# Designing an antibody against a YugN-like family protein

The target is a YugN-like family protein from Paenibacillus.

Target sequence: MIIDDSGLKGLQAELADLDESSEKLGFVRWQWEYYRATYDLKIEDQPNREDYFLRINTRAVEGKLENPSAVLAVEDVYIGRASFPHGLDYESPIPDAILKSAKQKLAALKQLLA

Starting antibody Fv, numbered sequentially along each chain: VH: QVQLLESGAVLARPGTSVKISCKASGFTFLLYWIHWVKQRPGQGLEWIGGNNAGRGETMYDPKFQGRVTITADTSTSTVFMELSSLRSEDTAVYYCARMGARRDNYWGQGTLVTVSS VL: DIQMTQSPSSLSASVGDRVTITCKASQDIDKFLSWYQQKPEKAPKSLIYYADDLEDGVPSRFSGSGSGTDYTLTISSLQPEDFATYYCLQTVSFPFTFGGGTKVEIK

Folding the sequences together gives this model.
């Protein structure tokens, strides 16, 4: 599921600032190349024994991701159900409580960068 | 090195307007909010508003909305604050700042605005 | 609007004393709190961001703590250069609001 109303799409920040701010909110950065990274937050639905991942996709618009002063731009924001053994299930419905929690974290990240 | 350099002190009459500036250097201007803070003589700090020139976003404290206009010139990396319909209680030092709950807060040196008849 | 209640409004202490300043928010601010030091006729200087993170170059005798609505700035061993006015600031939501300030005087 794409979260179209995240308020983050197009936001630009230095890698060091985005790393520090997202880490305070529980995100973990994943990087597989010099110019793209995702910031992933696990959201547990303990009553239903399901895990969801909130994923913020980014790309470098200045510099490379080995450089703390590289500038990242936020692209699309996704949420999906954790699907063992592979990836995220973007097709399954997201419970309203989980989606609310995700949007609260996105709003907090935006405000922390304000 | 990060600097926020404000324009010089202003003496103004009640009912007029003043526009003061804050020139940023040493950082990427478009990535950061620049905020304005008022401090009356012997008093505390009061947030007026802020601007993010890169996103085209501006916010004001409701107490100042209608009398304050915050703008930016991206070609000179400068934020402006214009305060209209000046009153004696507008006599204060006005700071521009990068401020917030993240690292690397920086403040300008302050601009004294004196409103007297 | 979120009101910030800072206490005490002033205090006197001796060099070497432990000094504690508190800010209470009218609602949960989720650690979106900063501490600033201001000396007479100078711009404020940032000490602590995100409730408990120390800005670069700030002496380690300064520390912050708290969560929710209750936040504390501590100076573990007061030095002569620490007498100043201290302000907290919440940035969880607009409008941003400062505490009323605490003037620290050295005996």
């Amino acid at each position: 599921m794409i979260i179209d109303d995240s308020g983050l799409k197009g936001l630009q920040a230095e890698l060091a600032d985005l790393d520090e701010s997202s880490e305070k909110l529980g995100f973990v950065r994943w990087q597989w190349e010099y110019y793209r990274a995702t910031y992933d937050l696990k959201i547990e639905d303990q009553p239903n024994r399901e895990d969801y991942f909130l994923r913020i996709n980014t790309r470098a618009v200045e510099g490379k991701l080995e450089n703390p002063s590289a500038v990242l731009a936020v692209e699309d924001v996704y949420i999906g159900r954790a699907s063992f053994p592979h990836g995220l299930d973007y097709e399954s419905p997201i419970p309203d409580a989980i989606l609310k929690s995700a949007k609260q974290k996105l709003a907090a990240l935006k405000q922390l960068l304000a | 090195q990060v600097q926020l350099l404000e324009s010089g002190a202003v003496l103004a009459r009640p009912g007029t307007s003043v526009k003061i500036s804050c020139k940023a250097s040493g950082f990427t201007f478009l990535l950061y909010w620049i905020h304005w803070v008022k401090q009356r003589p012997g008093q505390g700090l009061e947030w007026i508003g802020g601007n993010n020139a890169g996103r085209g976003e501006t916010m004001y404290d409701p107490k100042f909305q209608g009398r304050v206009t915050i703008t930016a010139d991206t070609s000179t990396s400068t934020v402006f604050m214009e305060l209209s319909s000046l009153r004696s209680e507008d006599t204060a030092v006005y700071y521009c700042a990068r401020m917030g709950a993240r690292r690397d807060n920086y403040w300008g040196q302050g601009t004294l605005v004196t409103v007297s008849s | 609007d979120i009101q910030m209640t800072q206490s005490p409004s002033s205090l006197s202490a001796s060099v070497g004393d432990r000094v504690t300043i508190t800010c209470k928010a009218s609602q949960d601010i989720d650690k979106f709190l900063s501490w600033y030091q201001q000396k007479p006729e100078k711009a404020p200087k940032s000490l602590i961001y995100y409730a408990d993170d120390l800005e670069d170059g700030v002496p380690s005798r300064f520390s912050g703590s708290g969560s929710g609505t209750d936040y504390t700035l501590t100076i573990s061993s007061l030095q002569p250069e620490d007498f100043a006015t201290y302000y907290c600031l919440q940035t969880v939501s607009f409008p941003f609001t400062f505490g009323g300030g605490t003037k620290v005087e050295i005996k």

All structures and outcomes here are model predictions, and none has been tested experimentally.

## Mutant 1

Heavy-chain L31, in CDR-H1, rests against target Q12 and V71, while heavy-chain A101, in CDR-H3, grazes target L112. For binding, is L31->M + A101->G an upgrade or a downgrade?

Prediction: A large downgrade.

The mutant has no reliable modelled placement on the target. Methionine is more flexible than leucine and glycine loosens a backbone, so either could be responsible. The starting design remains the baseline.

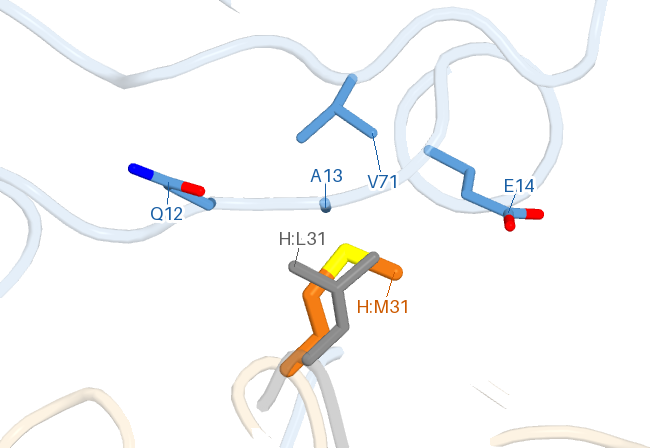
Heavy-chain L31->M near target Q12, E14 and V71, with the old side chain gray, the new one orange and target residues blue. Throughout, dashed lines are the polar contacts of just the one model drawn; the text follows the consensus of the predictions, so the two can differ.

## Mutant 2

Light-chain F96, in CDR-L3, only brushes target Q111. Does F96->L make the antibody a weaker binder?

Prediction: Yes, much weaker.

The binding mode becomes uncertain, which so faint a contact does not explain. The ring may help support the surrounding loops. F96 stays.

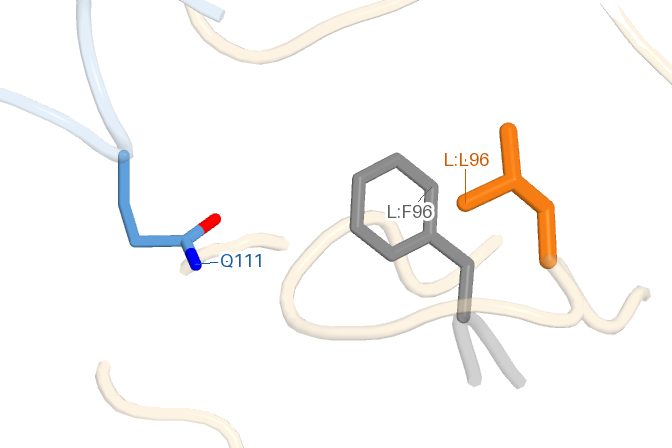
Light-chain F96->L beside target Q111.

## Mutant 3

Heavy-chain L31 lies against target Q12 and V71, and light-chain V92, in CDR-L3, skims target Q111. Imagine a version that differs from the baseline only by L31->Q + V92->L. How would its affinity compare?

Prediction: Far lower affinity.

No convincing complex emerges. Both replacements of L31 have fared badly, suggesting that leucine suits the surface at V71, but each came with another substitution. The baseline is unchanged.

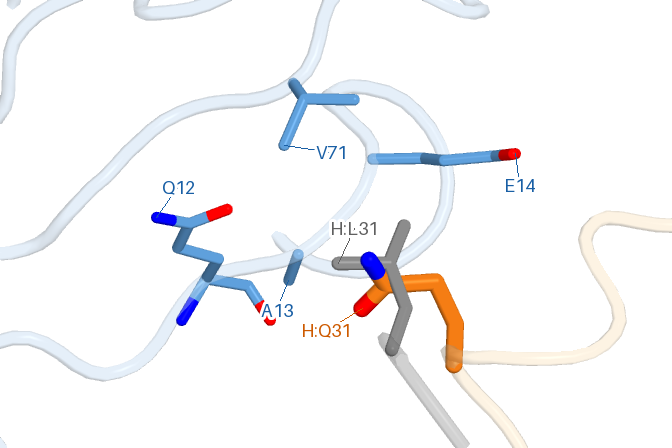
Heavy-chain L31->Q near target Q12, E14 and V71.

## Mutant 4

Heavy-chain R102, in CDR-H3, leans on target L113 and hydrogen-bonds to its backbone. Does the antibody bind better with R102->F?

Prediction: No, worse.

The ring lies against target D17, E20 and S21 instead. Heavy-chain A101 moves closer to target L112, but heavy-chain R55 leaves target L11 and heavy-chain E57 loses its salt bridge to target K110. A ring with no polar group probably suits this acidic patch poorly, and R102 is retained.

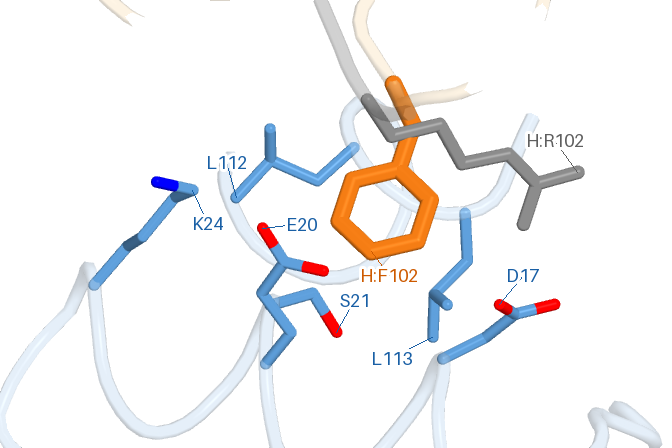
Heavy-chain R102->F among target D17, E20, S21 and L113.

## Mutant 5

Light-chain F32, in CDR-L1, sits against target A108, Q111 and L112. Is F32->Y an upgrade or a downgrade for binding?

Prediction: A large downgrade.

The mutant cannot be placed with confidence. Tyrosine adds only a hydroxyl, but this largely nonpolar face of the target helix may offer it neither room nor a partner. The substitution is dropped.

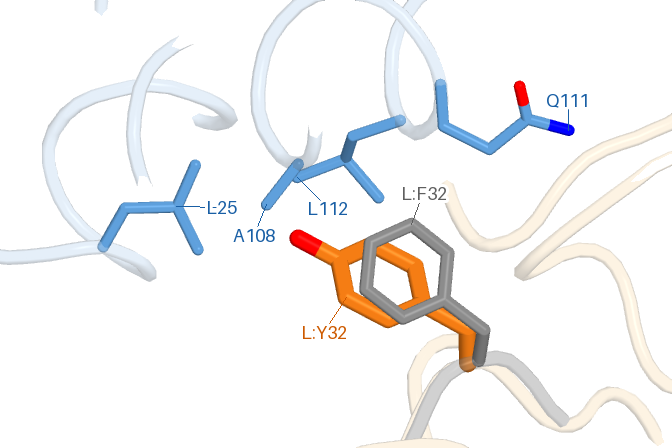
Light-chain F32->Y overlaid on the baseline's pose, with target L25, A108, Q111 and L112.

## Mutant 6

Light-chain T91, in CDR-L3, hydrogen-bonds through its backbone to target Q111. Does T91->S weaken binding?

Prediction: No, it strengthens it.

The backbone bond survives, and light-chain F94 now presses against Q111. Removing a methyl group may let the loop settle more closely around that glutamine. This mutant becomes the baseline.

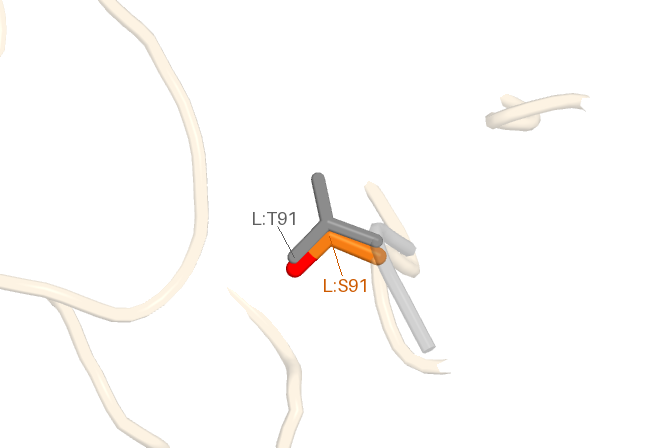
Light-chain T91->S, with no target residue near enough to be drawn.

## Mutant 7

Light-chain F32 covers target A108, Q111 and L112. Suppose the only difference from the baseline is F32->L. How would affinity compare?

Prediction: Higher affinity.

Leucine touches the same residues. Heavy-chain R102 shifts its hydrogen bond from the backbone of target L113 to that of L112, and light-chain D53 no longer sits close to the like-charged target E20. Taken with the tyrosine result, this suggests that a compact hydrophobic side chain fits best. L32 joins S91 in the baseline.

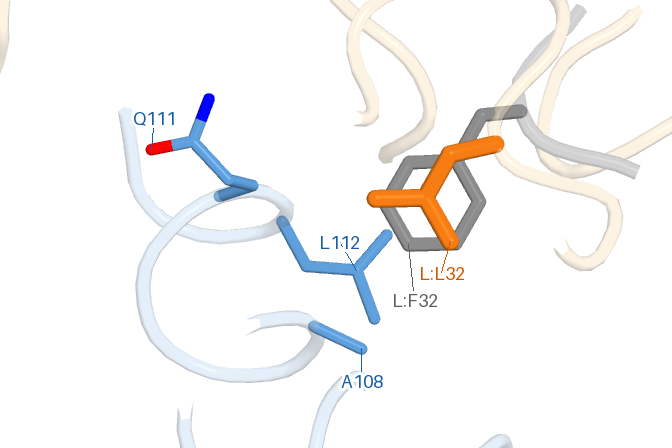
Light-chain F32->L against target A108, Q111 and L112.

## Mutant 8

Light-chain S91 uses its backbone to hydrogen-bond with target Q111. Does the antibody bind better with S91->N?

Prediction: No, much worse.

Asparagine keeps that bond and adds one to the backbone of Q111, while heavy-chain R102 switches back from target L112 to L113. These contacts do not explain the drop. Since serine also outperforms threonine, space may matter more here than extra bonding. S91 stays.

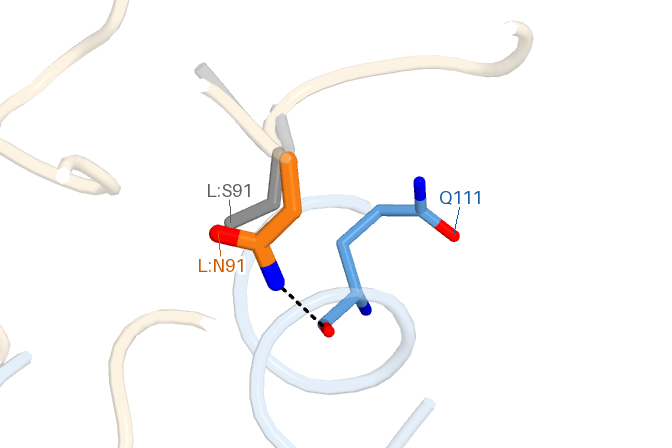
Light-chain S91->N beside target Q111.

## Mutant 9

Heavy-chain T28, in CDR-H1, just reaches target E14, and light-chain L32 meets target A108, Q111 and L112. Is T28->I + L32->F an upgrade or a downgrade for binding?

Prediction: A downgrade.

Isoleucine only grazes target E14, E62 and V71, and phenylalanine covers the same residues as leucine. Heavy-chain Y32 gains a hydrogen bond to E14, but light-chain Y50 loses one to the backbone of target K24, and light-chain D53 again approaches target E20. Undoing the helpful F32->L probably contributes, and the baseline stands.

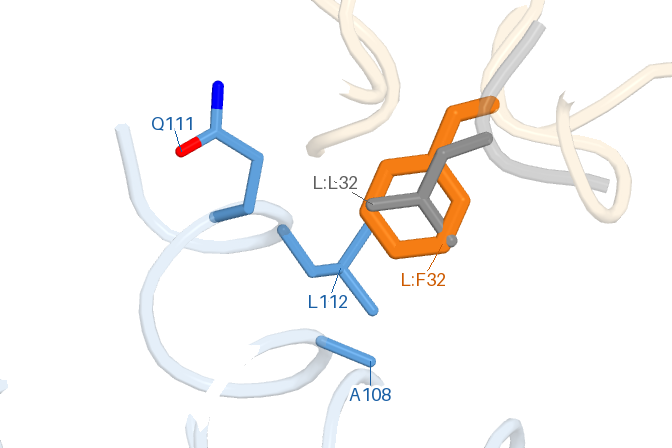
Light-chain L32->F against target A108, Q111 and L112.

## Mutant 10

Heavy-chain A101 lightly touches target L112, and light-chain D53, in CDR-L2, forms a salt bridge with target K24. Does A101->Q + D53->S make a weaker binder?

Prediction: Yes, much weaker.

Glutamine rests against L112, while serine hardly reaches K24. Heavy-chain R103 gains a salt bridge to target D17, but light-chain Y50 loses its bond to the K24 backbone and light-chain F94 leaves target Q111. Crowding by glutamine or the missing charge pair could be the cause. Neither substitution is kept.

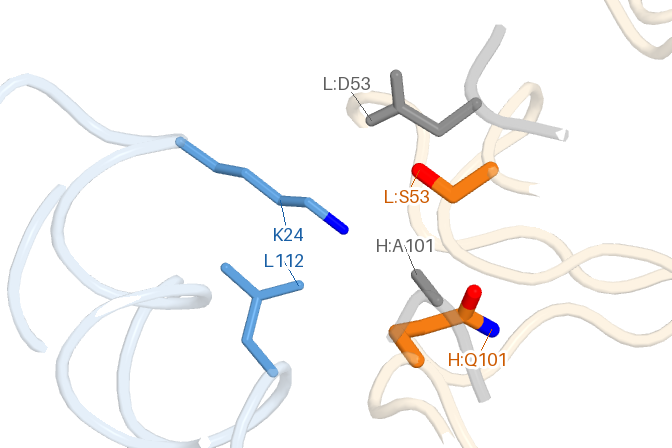
Light-chain D53->S and heavy-chain A101->Q with target K24 and L112.

## Mutant 11

In the current baseline, heavy-chain R102 forms a salt bridge with target D17, hydrogen-bonds to the backbone of target L112 and leans on L113. Imagine changing only R102->N. How would affinity compare?

Prediction: Far lower affinity.

Asparagine keeps the backbone bond and nestles against L112, but the D17 salt bridge disappears, as does the contact between light-chain F94 and target Q111. It is probably too short to span the two target helices. Arginine remains.

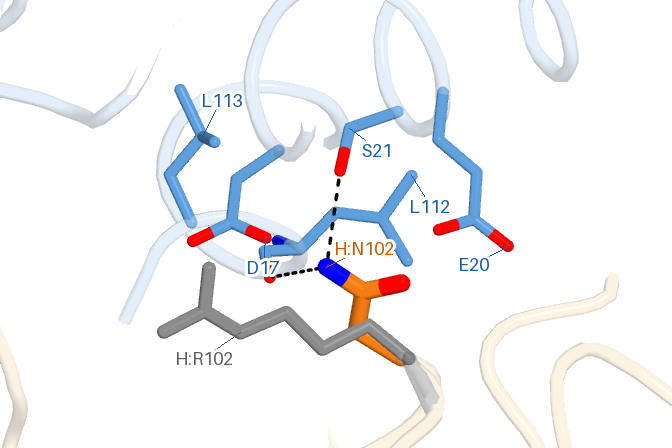
Heavy-chain R102->N with target D17, E20, L112 and L113.

## Mutant 12

Heavy-chain T28 brushes target E14, and light-chain F96 brushes target Q111 and A114. Does the antibody bind better with T28->R + F96->W?

Prediction: Yes, better.

Arginine forms salt bridges with target E14 and E62, hydrogen-bonds to the backbone of S69 and lies against V71. Tryptophan hydrogen-bonds to Q111 and rests on A114. Light-chain S91 gives up its bond to Q111, while heavy-chain R102 regains one to the target L113 backbone.

A long cation suits the glutamates, and an indole offers both surface and a hydrogen-bond donor, so either substitution or both may help. Both enter the baseline.

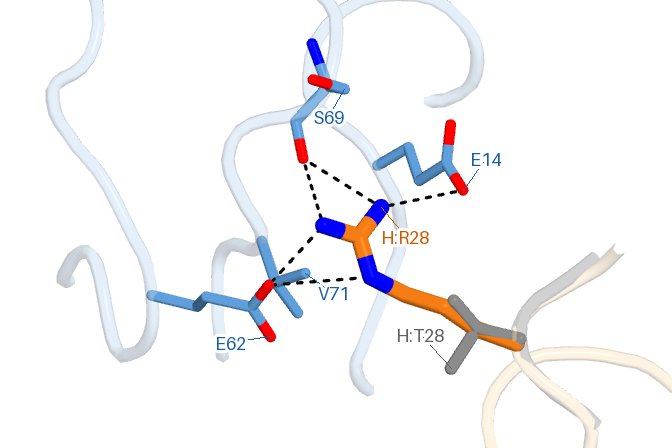
Heavy-chain T28->R among target E14, E62, S69 and V71.

## Mutant 13

Light-chain Y49, a framework residue, hydrogen-bonds to target E20. For binding, is Y49->W an upgrade or a downgrade?

Prediction: Neither; a sideways move.

Tryptophan trades that bond for broader contact with target E20 and K24. Light-chain L32 regains contact with target A108, and heavy-chain R102 loses its bond to the target L112 backbone. Gains and losses appear to cancel, so Y49 stays.

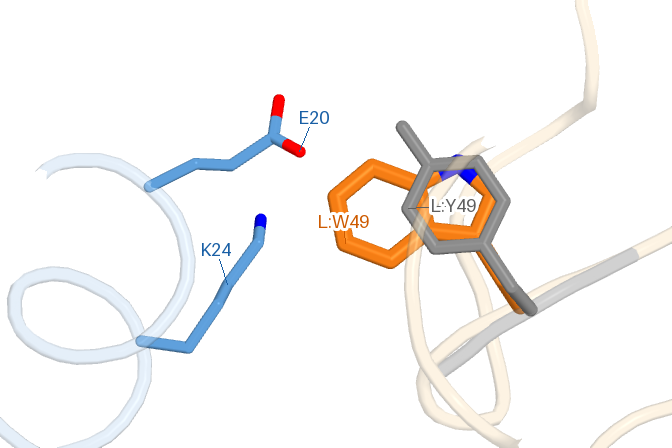
Light-chain Y49->W beside target E20 and K24.

## Mutant 14

Light-chain L32 touches target Q111 and L112, while light-chain W96 hydrogen-bonds to Q111 and rests on target A114. Does L32->F + W96->F weaken binding?

Prediction: Yes, it weakens it.

F32 also reaches target A108, but F96 only skims Q111 and A114. Light-chain S91 recovers its bond to Q111, while heavy-chain R55, heavy-chain R102 and light-chain Y50 each lose a hydrogen bond to the target backbone. F32 was already less favorable than leucine, so this does not isolate the value of W96. The baseline holds.

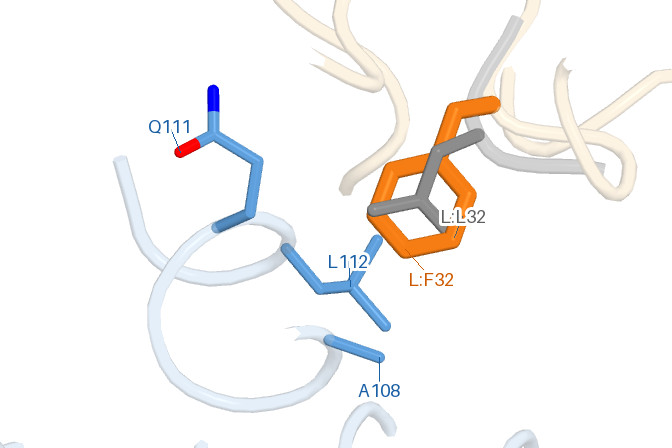
Light-chain L32->F near target A108, Q111 and L112.

## Mutant 15

Light-chain D53 pairs with the opposite charge of target K24. Picture the baseline with only D53->T changed. How would affinity compare?

Prediction: Comparable affinity.

Threonine hydrogen-bonds to K24. Heavy-chain Y32 gains a bond to target E14, while heavy-chain E57 loses its salt bridge to target K110. A neutral polar partner seems sufficient for K24, so lost charge alone is unlikely to explain mutant 10. D53 is retained.

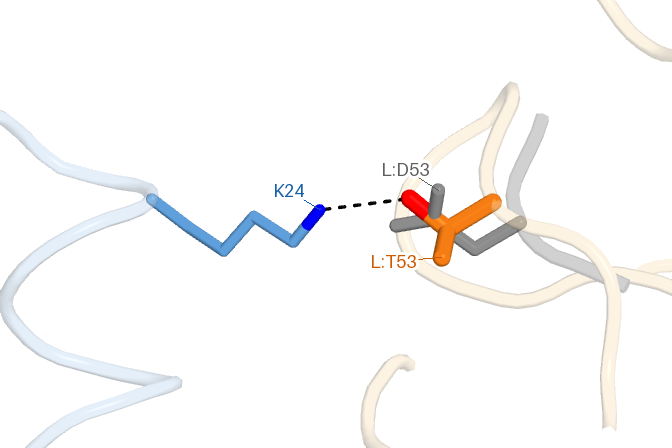
Light-chain D53->T beside target K24.

## Mutant 16

Heavy-chain R102 links target D17, through a salt bridge, with the backbone of target L112 and L113. Does the antibody bind better with R102->Y?

Prediction: No, about the same.

Tyrosine lies along target D17, E20 and S21, as phenylalanine did on an earlier baseline, but also hydrogen-bonds to D17 and E20. Long reach with a polar tip may be what it shares with arginine, since phenylalanine lacks the tip and asparagine the reach. R102 stays.

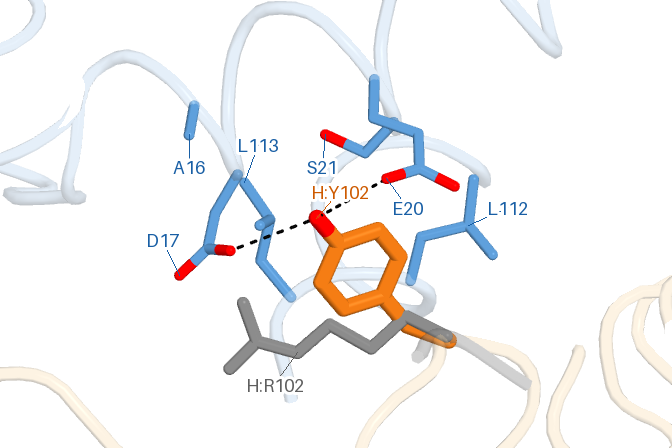
Heavy-chain R102->Y among target D17, E20, S21, L112 and L113.

## Mutant 17

Heavy-chain E57, in CDR-H2, forms a salt bridge with target K110, and light-chain F94, in CDR-L3, presses against target Q111. Is E57->D + F94->Y an upgrade or a downgrade for binding?

Prediction: Neither; binding is roughly unchanged.

The shorter aspartate makes no lasting target contact, while tyrosine keeps the ring against Q111. Heavy-chain R55 is no longer close to the like-charged K110, which may offset the lost salt bridge. The baseline is kept.

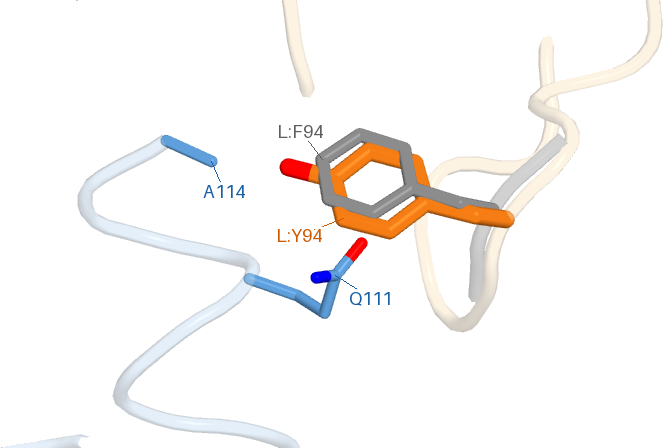
Light-chain F94->Y with target Q111 and A114.

## What this target wants from a binder

The best design is mutant 12, which carries heavy-chain T28->R and light-chain F32->L + T91->S + F96->W. It is predicted to bind far better than the starting antibody, with a confidently modelled interface.

Final sequence: VH: QVQLLESGAVLARPGTSVKISCKASGFRFLLYWIHWVKQRPGQGLEWIGGNNAGRGETMYDPKFQGRVTITADTSTSTVFMELSSLRSEDTAVYYCARMGARRDNYWGQGTLVTVSS VL: DIQMTQSPSSLSASVGDRVTITCKASQDIDKLLSWYQQKPEKAPKSLIYYADDLEDGVPSRFSGSGSGTDYTLTISSLQPEDFATYYCLQSVSFPWTFGGGTKVEIK

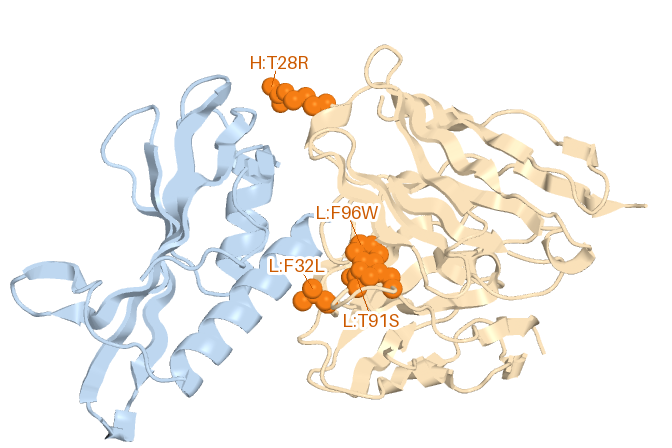
The final complex, with the target pale blue, the antibody pale orange and side chains that differ from the start as orange spheres.

Around target Q111 to A114, the predictions favor a close fit: compact, hydrophobic leucine at light-chain 32, small serine at light-chain 91, and aromatic rings at light-chain 94 and 96. Heavy-chain W33 also rests on A114.

On the acidic surfaces, they favor long side chains with polar tips. Heavy-chain R103 pairs with target E20, and arginine or tyrosine at heavy-chain 102 engages target D17. Heavy-chain R28 complements target E14 and E62, although its benefit is not separated from that of light-chain W96. Target K24 accepts aspartate or threonine at light-chain 53, with light-chain Y50 alongside, and the salt bridge to target K110 appears dispensable.

The predictions disfavor aromatic rings at light-chain 32, asparagine at light-chain 91, leucine at light-chain 96, and phenylalanine or asparagine at heavy-chain 102. Heavy-chain L31 and A101 are safest left alone, though the evidence comes only from paired substitutions.